User: An isoleucine on a strand of a PRC-barrel domain-containing protein from Gammaproteobacteria lies within a minibinder's site.

The target is MLKHIEDTLNKSCLIGLTYYAVQGDELKQNILAGRVVKVDNEIGITVELTTNDKNTGAHFILPTDLSCWFNAPKGEFHTSQKGVKIINPDYLVTWDIFQTKEQTAKEQGKGAITKSSPEDSEQQWWQWRPRTQPPNVG

The starting binder is NSPREQRIIEFAREELKKYVGDPKFIEFLVELMVNAQFWLLAKIYDEPDPEKRERLFKRFLETILEGLQ

This is the structural model for those sequences.
Amino acid sequence: MLKHIEDTLNKSCLIGLTYYAVQGDELKQNILAGRVVKVDNEIGITVELTTNDKNTGAHFILPTDLSCWFNAPKGEFHTSQKGVKIINPDYLVTWDIFQTKEQTAKEQGKGAITKSSPEDSEQQWWQWRPRTQPPNVG
Amino acid sequence: NSPREQRIIEFAREELKKYVGDPKFIEFLVELMVNAQFWLLAKIYDEPDPEKRERLFKRFLETILEGLQ
Repeated sequence: MLKHIEDTLNKSCLIGLTYYAVQGDELKQNILAGRVVKVDNEIGITVELTTNDKNTGAHFILPTDLSCWFNAPKGEFHTSQKGVKIINPDYLVTWDIFQTKEQTAKEQGKGAITKSSPEDSEQQWWQWRPRTQPPNVG
Repeated sequence: NSPREQRIIEFAREELKKYVGDPKFIEFLVELMVNAQFWLLAKIYDEPDPEKRERLFKRFLETILEGLQ
């Protein structure tokens, strides 16, 4: 298990992102691949993406929590971008990304103690949760 | 998009005006920042200290610009 974000420098990774609606429904998955080129405790872990898109931005920034980094098995892994793959990445990194609070007041207000505020719909943003279970690659 | 996500995107546009004059380039940079990491942009937006908020935004922008080489 990685203990310091500096240990990710120059490591390659396949990044799995799964997005969920406020209600818990899976919205989409996005799979990226790249190599860590910069780490910063305030900004995050910057990955230079393997991509065939022109100038859409080569950098993707991960939160610094390392609990979702797992040693990758050998193999060829395909990203969500057609024709883009990574061979033998060092790590698999998986995040679950939850849309927060847009409908919580309606559904939870009839009995929920922790989420009775009507302004929850205005505080919606994405909450990133590390997936600490090893990914199933088989 | 939610109203809050739209406010965060507009925040990014307004902040970029401090560094960039071309509106087309601003829209391009906003797309890059959103694609790179929206949660980071949201975190910066929520920072109550305006000096820290500007410093973090500038560092995020620098990271984005480094990806354009």

How do they meet?

Advisor: That isoleucine, target I61, forms a backbone hydrogen bond with binder A36 and packs against binder Q37, L40, F60 and T63. Nearby, target K38, D40 and E42 form salt bridges with the binder's fourth helix. Every structure and binding outcome here is computed, not measured.

User: The starting binder is our baseline. What does the first trial, R4H+E66I, do?

Advisor: It is predicted to be strongly deleterious. Binder R4 lies against target Q123 and W125, and binder E66 pairs with target K38. With both replaced, no reliable pose emerges.

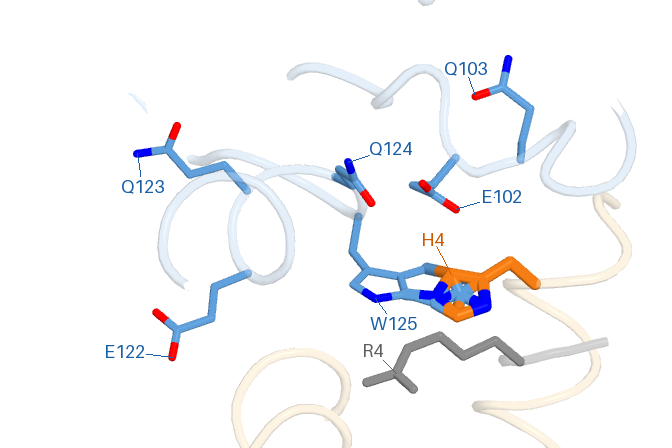
R4H near target Q123 and W125, with the old side chain gray, the new orange and target residues blue. Only one of the repeated predictions is pictured each time, with dashes for its possible hydrogen bonds; the discussion ignores those that don't recur across predictions.

User: And R4M+Q37W+T63L?

Advisor: The prediction is strongly deleterious, with no trustworthy pose. Binder Q37 ordinarily hydrogen-bonds to target I61's backbone, and binder T63 rests on target T46 and I61. Larger replacements may crowd this area.

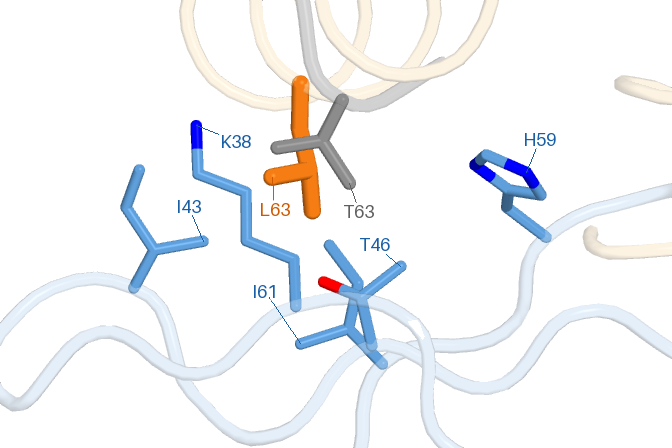
T63L beside target T46, H59 and I61.

User: What about S2A+L40I+D46G?

Advisor: These are predicted to be deleterious. Binder I40 keeps leucine's contacts with target I43 and I61, and new contacts appear elsewhere, but binder A2 loses serine's contact with target Q124. Glycine at binder position 46, away from the target, might loosen the third helix.

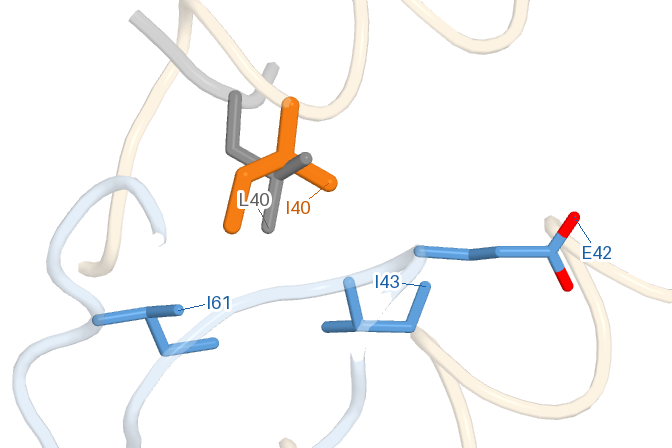
L40I beside target I43 and I61.

User: L40F+R55K?

Advisor: A strongly deleterious effect is predicted, and placement becomes uncertain. Phenylalanine adds bulk against the target's isoleucines, while lysine shortens the binder side chain that pairs with target E42. Either could matter.

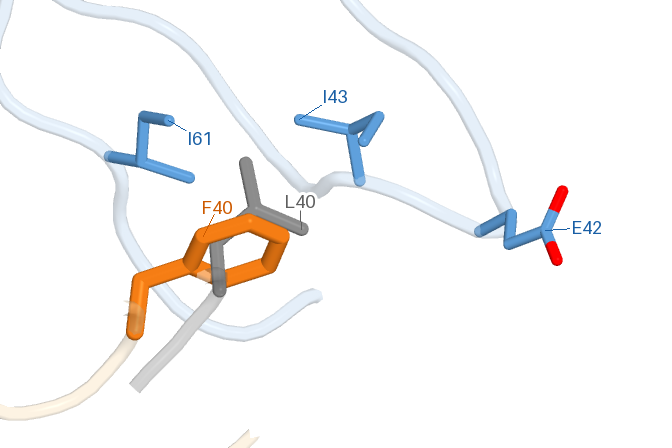
L40F beside target E42, I43 and I61.

User: How does F28Y+F38L+L40F fare?

Advisor: It is predicted to be deleterious, though a pose survives. Binder F40 contacts target E42 and I43 but no longer I61, suggesting a poorer fit than leucine. Binder Y28 only grazes target N55, and binder position 38 makes no lasting contact.

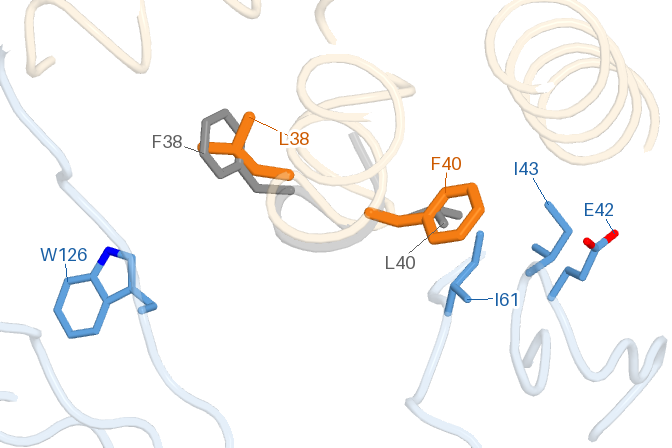
L40F and F38L with target E42, I43, I61 and W126.

User: K52Y+R59F+E66I?

Advisor: This trial is predicted to be strongly deleterious, leaving no dependable pose. Binder K52 hardly reaches the target, but binder R59 pairs with target D40 and E42. Phenylalanine cannot form those bridges, nor can isoleucine pair with target K38.

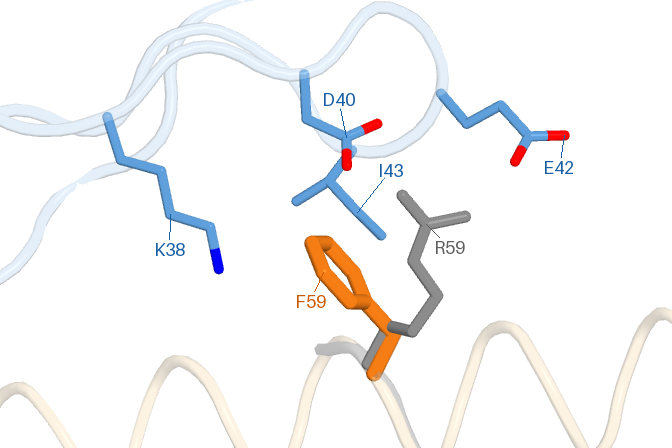
R59F, overlaid on the baseline pose, near target D40 and E42.

User: What of L40F+K43R+T63W?

Advisor: The predicted effect is strongly deleterious, with docking unresolved. Binder K43 only brushes target E42, but the other substitutions put large rings where both original residues touch target I61, plausibly overfilling the space.

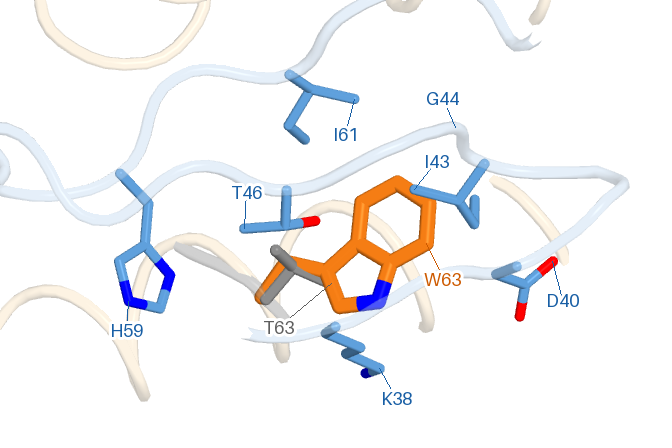
T63W, overlaid on the baseline pose, near target T46, H59 and I61.

User: E5A+L40K+E66Y?

Advisor: Together they are predicted to be strongly deleterious, giving no credible pose. Binder E5 is peripheral, but lysine brings charge to a hydrophobic contact, and tyrosine removes the acid facing target K38.

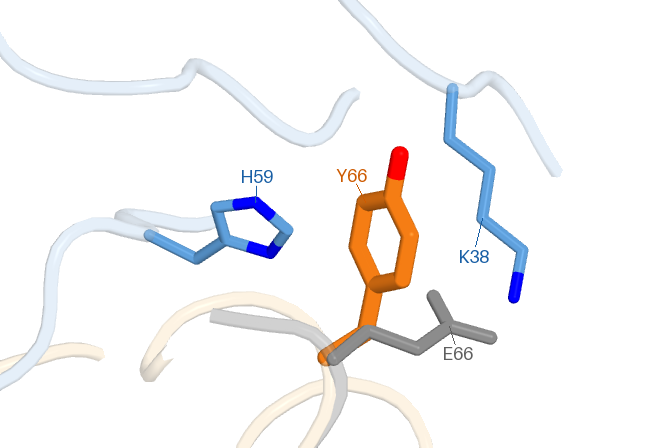
E66Y, overlaid on the baseline pose, near target K38 and H59.

User: And L40R+G67E?

Advisor: The pair is predicted to be strongly deleterious, and the pose is unreliable. Arginine probably suits the target's isoleucines poorly, while glutamate adds bulk where binder G67 skims target A58 and H59.

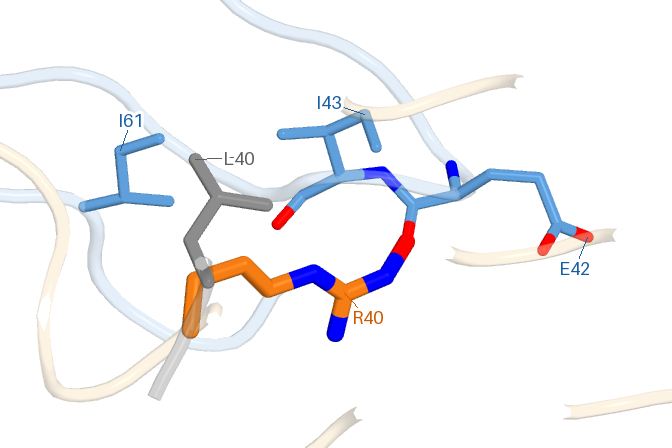
L40R beside target E42, I43 and I61.

User: What happens with N1S+L32E+R59K?

Advisor: This is predicted to be beneficial and becomes the baseline. Like arginine, binder K59 bridges target D40 and E42 and lies against target I43. Binder position 1 stays free, and binder E32 loses leucine's faint contact with target T56 and G57. These contacts do not explain the gain.

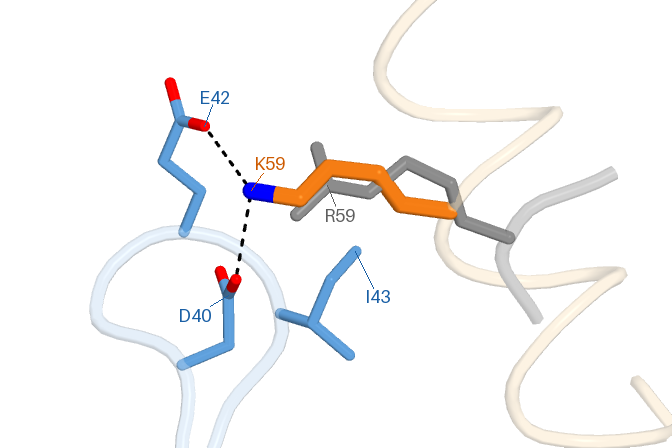
R59K with target D40, E42 and I43.

User: Q37R+K52E?

Advisor: A strongly deleterious result is predicted, without a convincing pose. Arginine may not fit where binder Q37 meets target I61 and W128, and binder E52 could repel target E42.

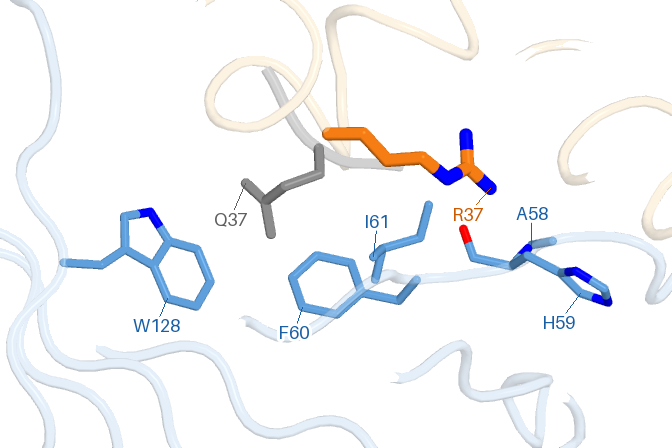
Q37R, overlaid on the baseline pose, near target I61 and W128.

User: How about K43Y+K52V+E66K?

Advisor: They are predicted to be strongly deleterious. Two light contacts with target E42 disappear, as does the bridge to target K38, which lysine's positive charge cannot restore. Binder W39 also leaves target P63.

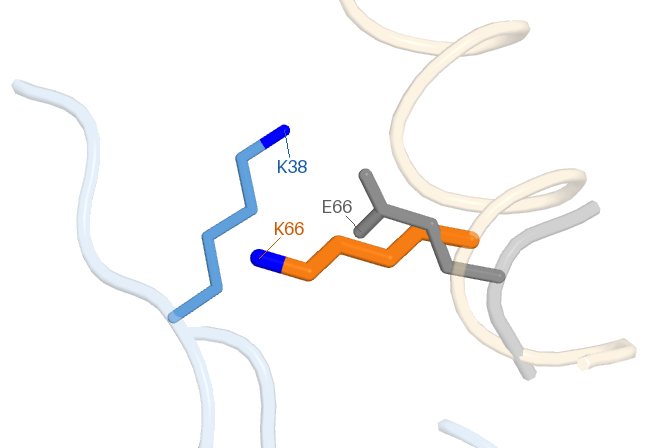
E66K with target K38.

User: S2H+A36V+E66L?

Advisor: The outcome is predicted to be strongly deleterious. Binder V36 rests on target H59 and F60 instead of hydrogen-bonding to I61, perhaps because branching obstructs the backbone's approach. Binder L66 forfeits the salt bridge, and binder position 2 merely trades one glancing contact for another.

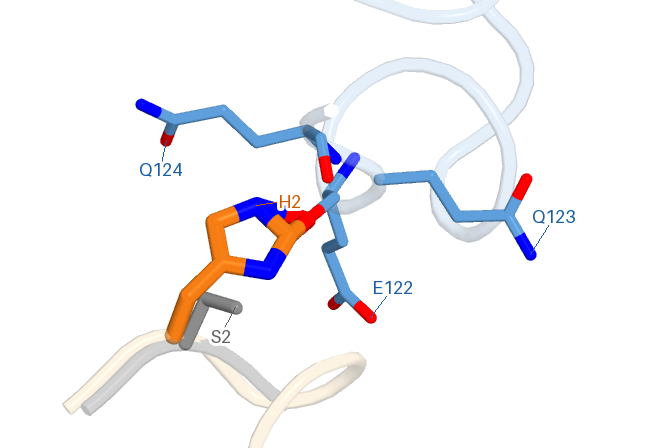
S2H near target Q123 and Q124, with the old binder overlaid on the new pose.

User: S1D+L40D?

Advisor: Strongly deleterious is the prediction, with no settled pose. Binder S1 has no steady partner, so the likelier cause is replacing leucine with an acid against target I43 and I61, near target E42.

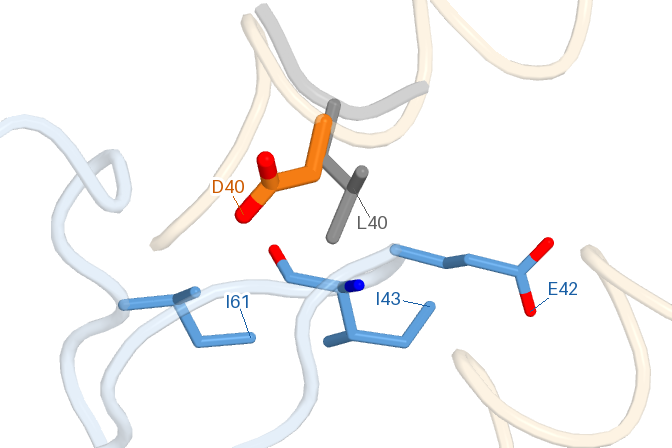
L40D, overlaid on the baseline pose, near target E42, I43 and I61.

User: And E66R+L68I?

Advisor: This combination is predicted to be strongly deleterious. Binder R66 sits close to target K38, replacing a salt bridge with likely repulsion. Binder position 68 stays off the interface.

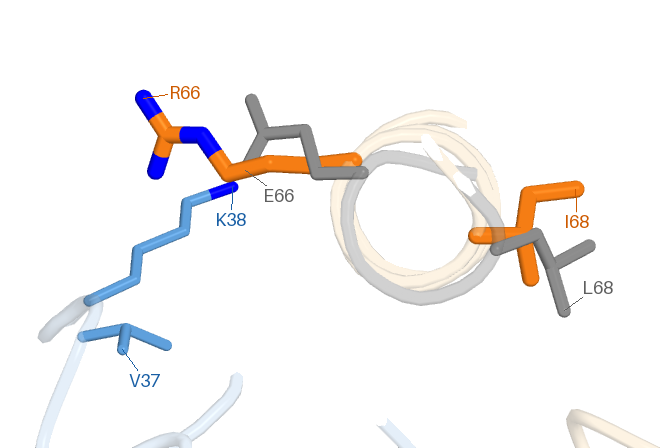
E66R and L68I with target V37 and K38.

User: What does F28L+T63I do?

Advisor: It is predicted to be beneficial and is carried forward. In the baseline, binder T63 hydrogen-bonds to target K38 and touches T46. Isoleucine gives up that bond but packs against target K38, I43, T46, H59 and I61, with a backbone hydrogen bond to H59. Binder position 28 makes no steady contact, so this packing is the likelier cause. Leucine and tryptophan here fare badly alongside other substitutions, so shape may matter as well as hydrophobicity.

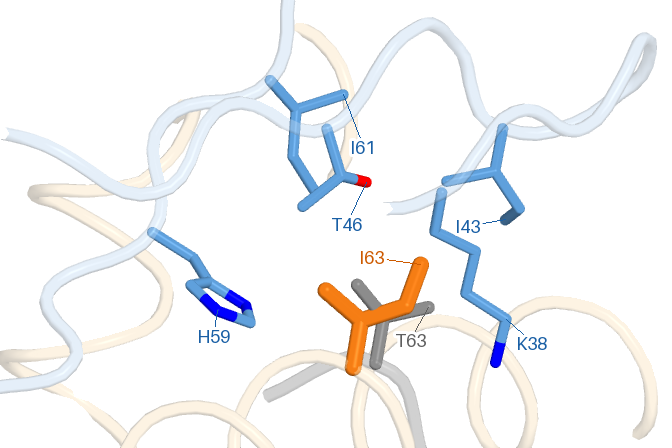
T63I among target K38, I43, T46, H59 and I61.

User: K17R+Q37G+F60M?

Advisor: These are predicted to be beneficial and join the baseline. Binder G37 drops glutamine's contacts, and the pose shifts. Binder W39 now hydrogen-bonds to target I61's backbone and packs on I61 and L62, while binder I63 leaves target I43. Binder M60 keeps phenylalanine's contact with target I61, and binder position 17 stays free. Glycine and flexible methionine may allow this reseating, though neither is tested alone.

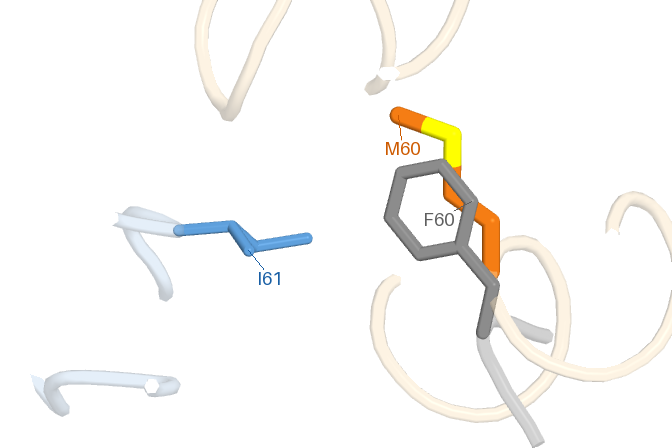
F60M against target I61.

User: Which design is best overall, and what does this target want?

Advisor: The best combines N1S+K17R+F28L+L32E+Q37G+R59K+F60M+T63I. It is predicted to be far better than the start, with a confidently modelled interface.

Its sequence is SSPREQRIIEFAREELRKYVGDPKFIELLVEEMVNAGFWLLAKIYDEPDPEKRERLFKKMLEIILEGLQ

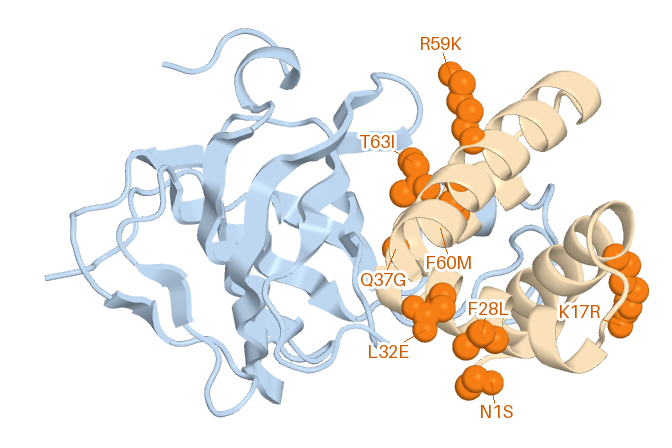
The final complex, target pale blue and binder pale orange, with substituted side chains as orange spheres.

The predictions favor a closely fitted hydrophobic patch around target I61: leucine at binder position 40, methionine at 60, isoleucine at 63, and tryptophan at 39 reaching target P63 and W128. Small residues at binder positions 36 and 37 appear to suit hydrogen bonding to that strand's backbone. Positive side chains at binder positions 55 and 59 complement target E42, with 59 also reaching D40.

The predictions disfavor charge or rings at binder position 40, large residues at 37, and loss of the positive charge at 59. Every trial replacing binder E66 fares much worse, so glutamate remains the safer choice, although its bridge to target K38 is not among the final contacts. Because substitutions always come in groups, each preference is an inference.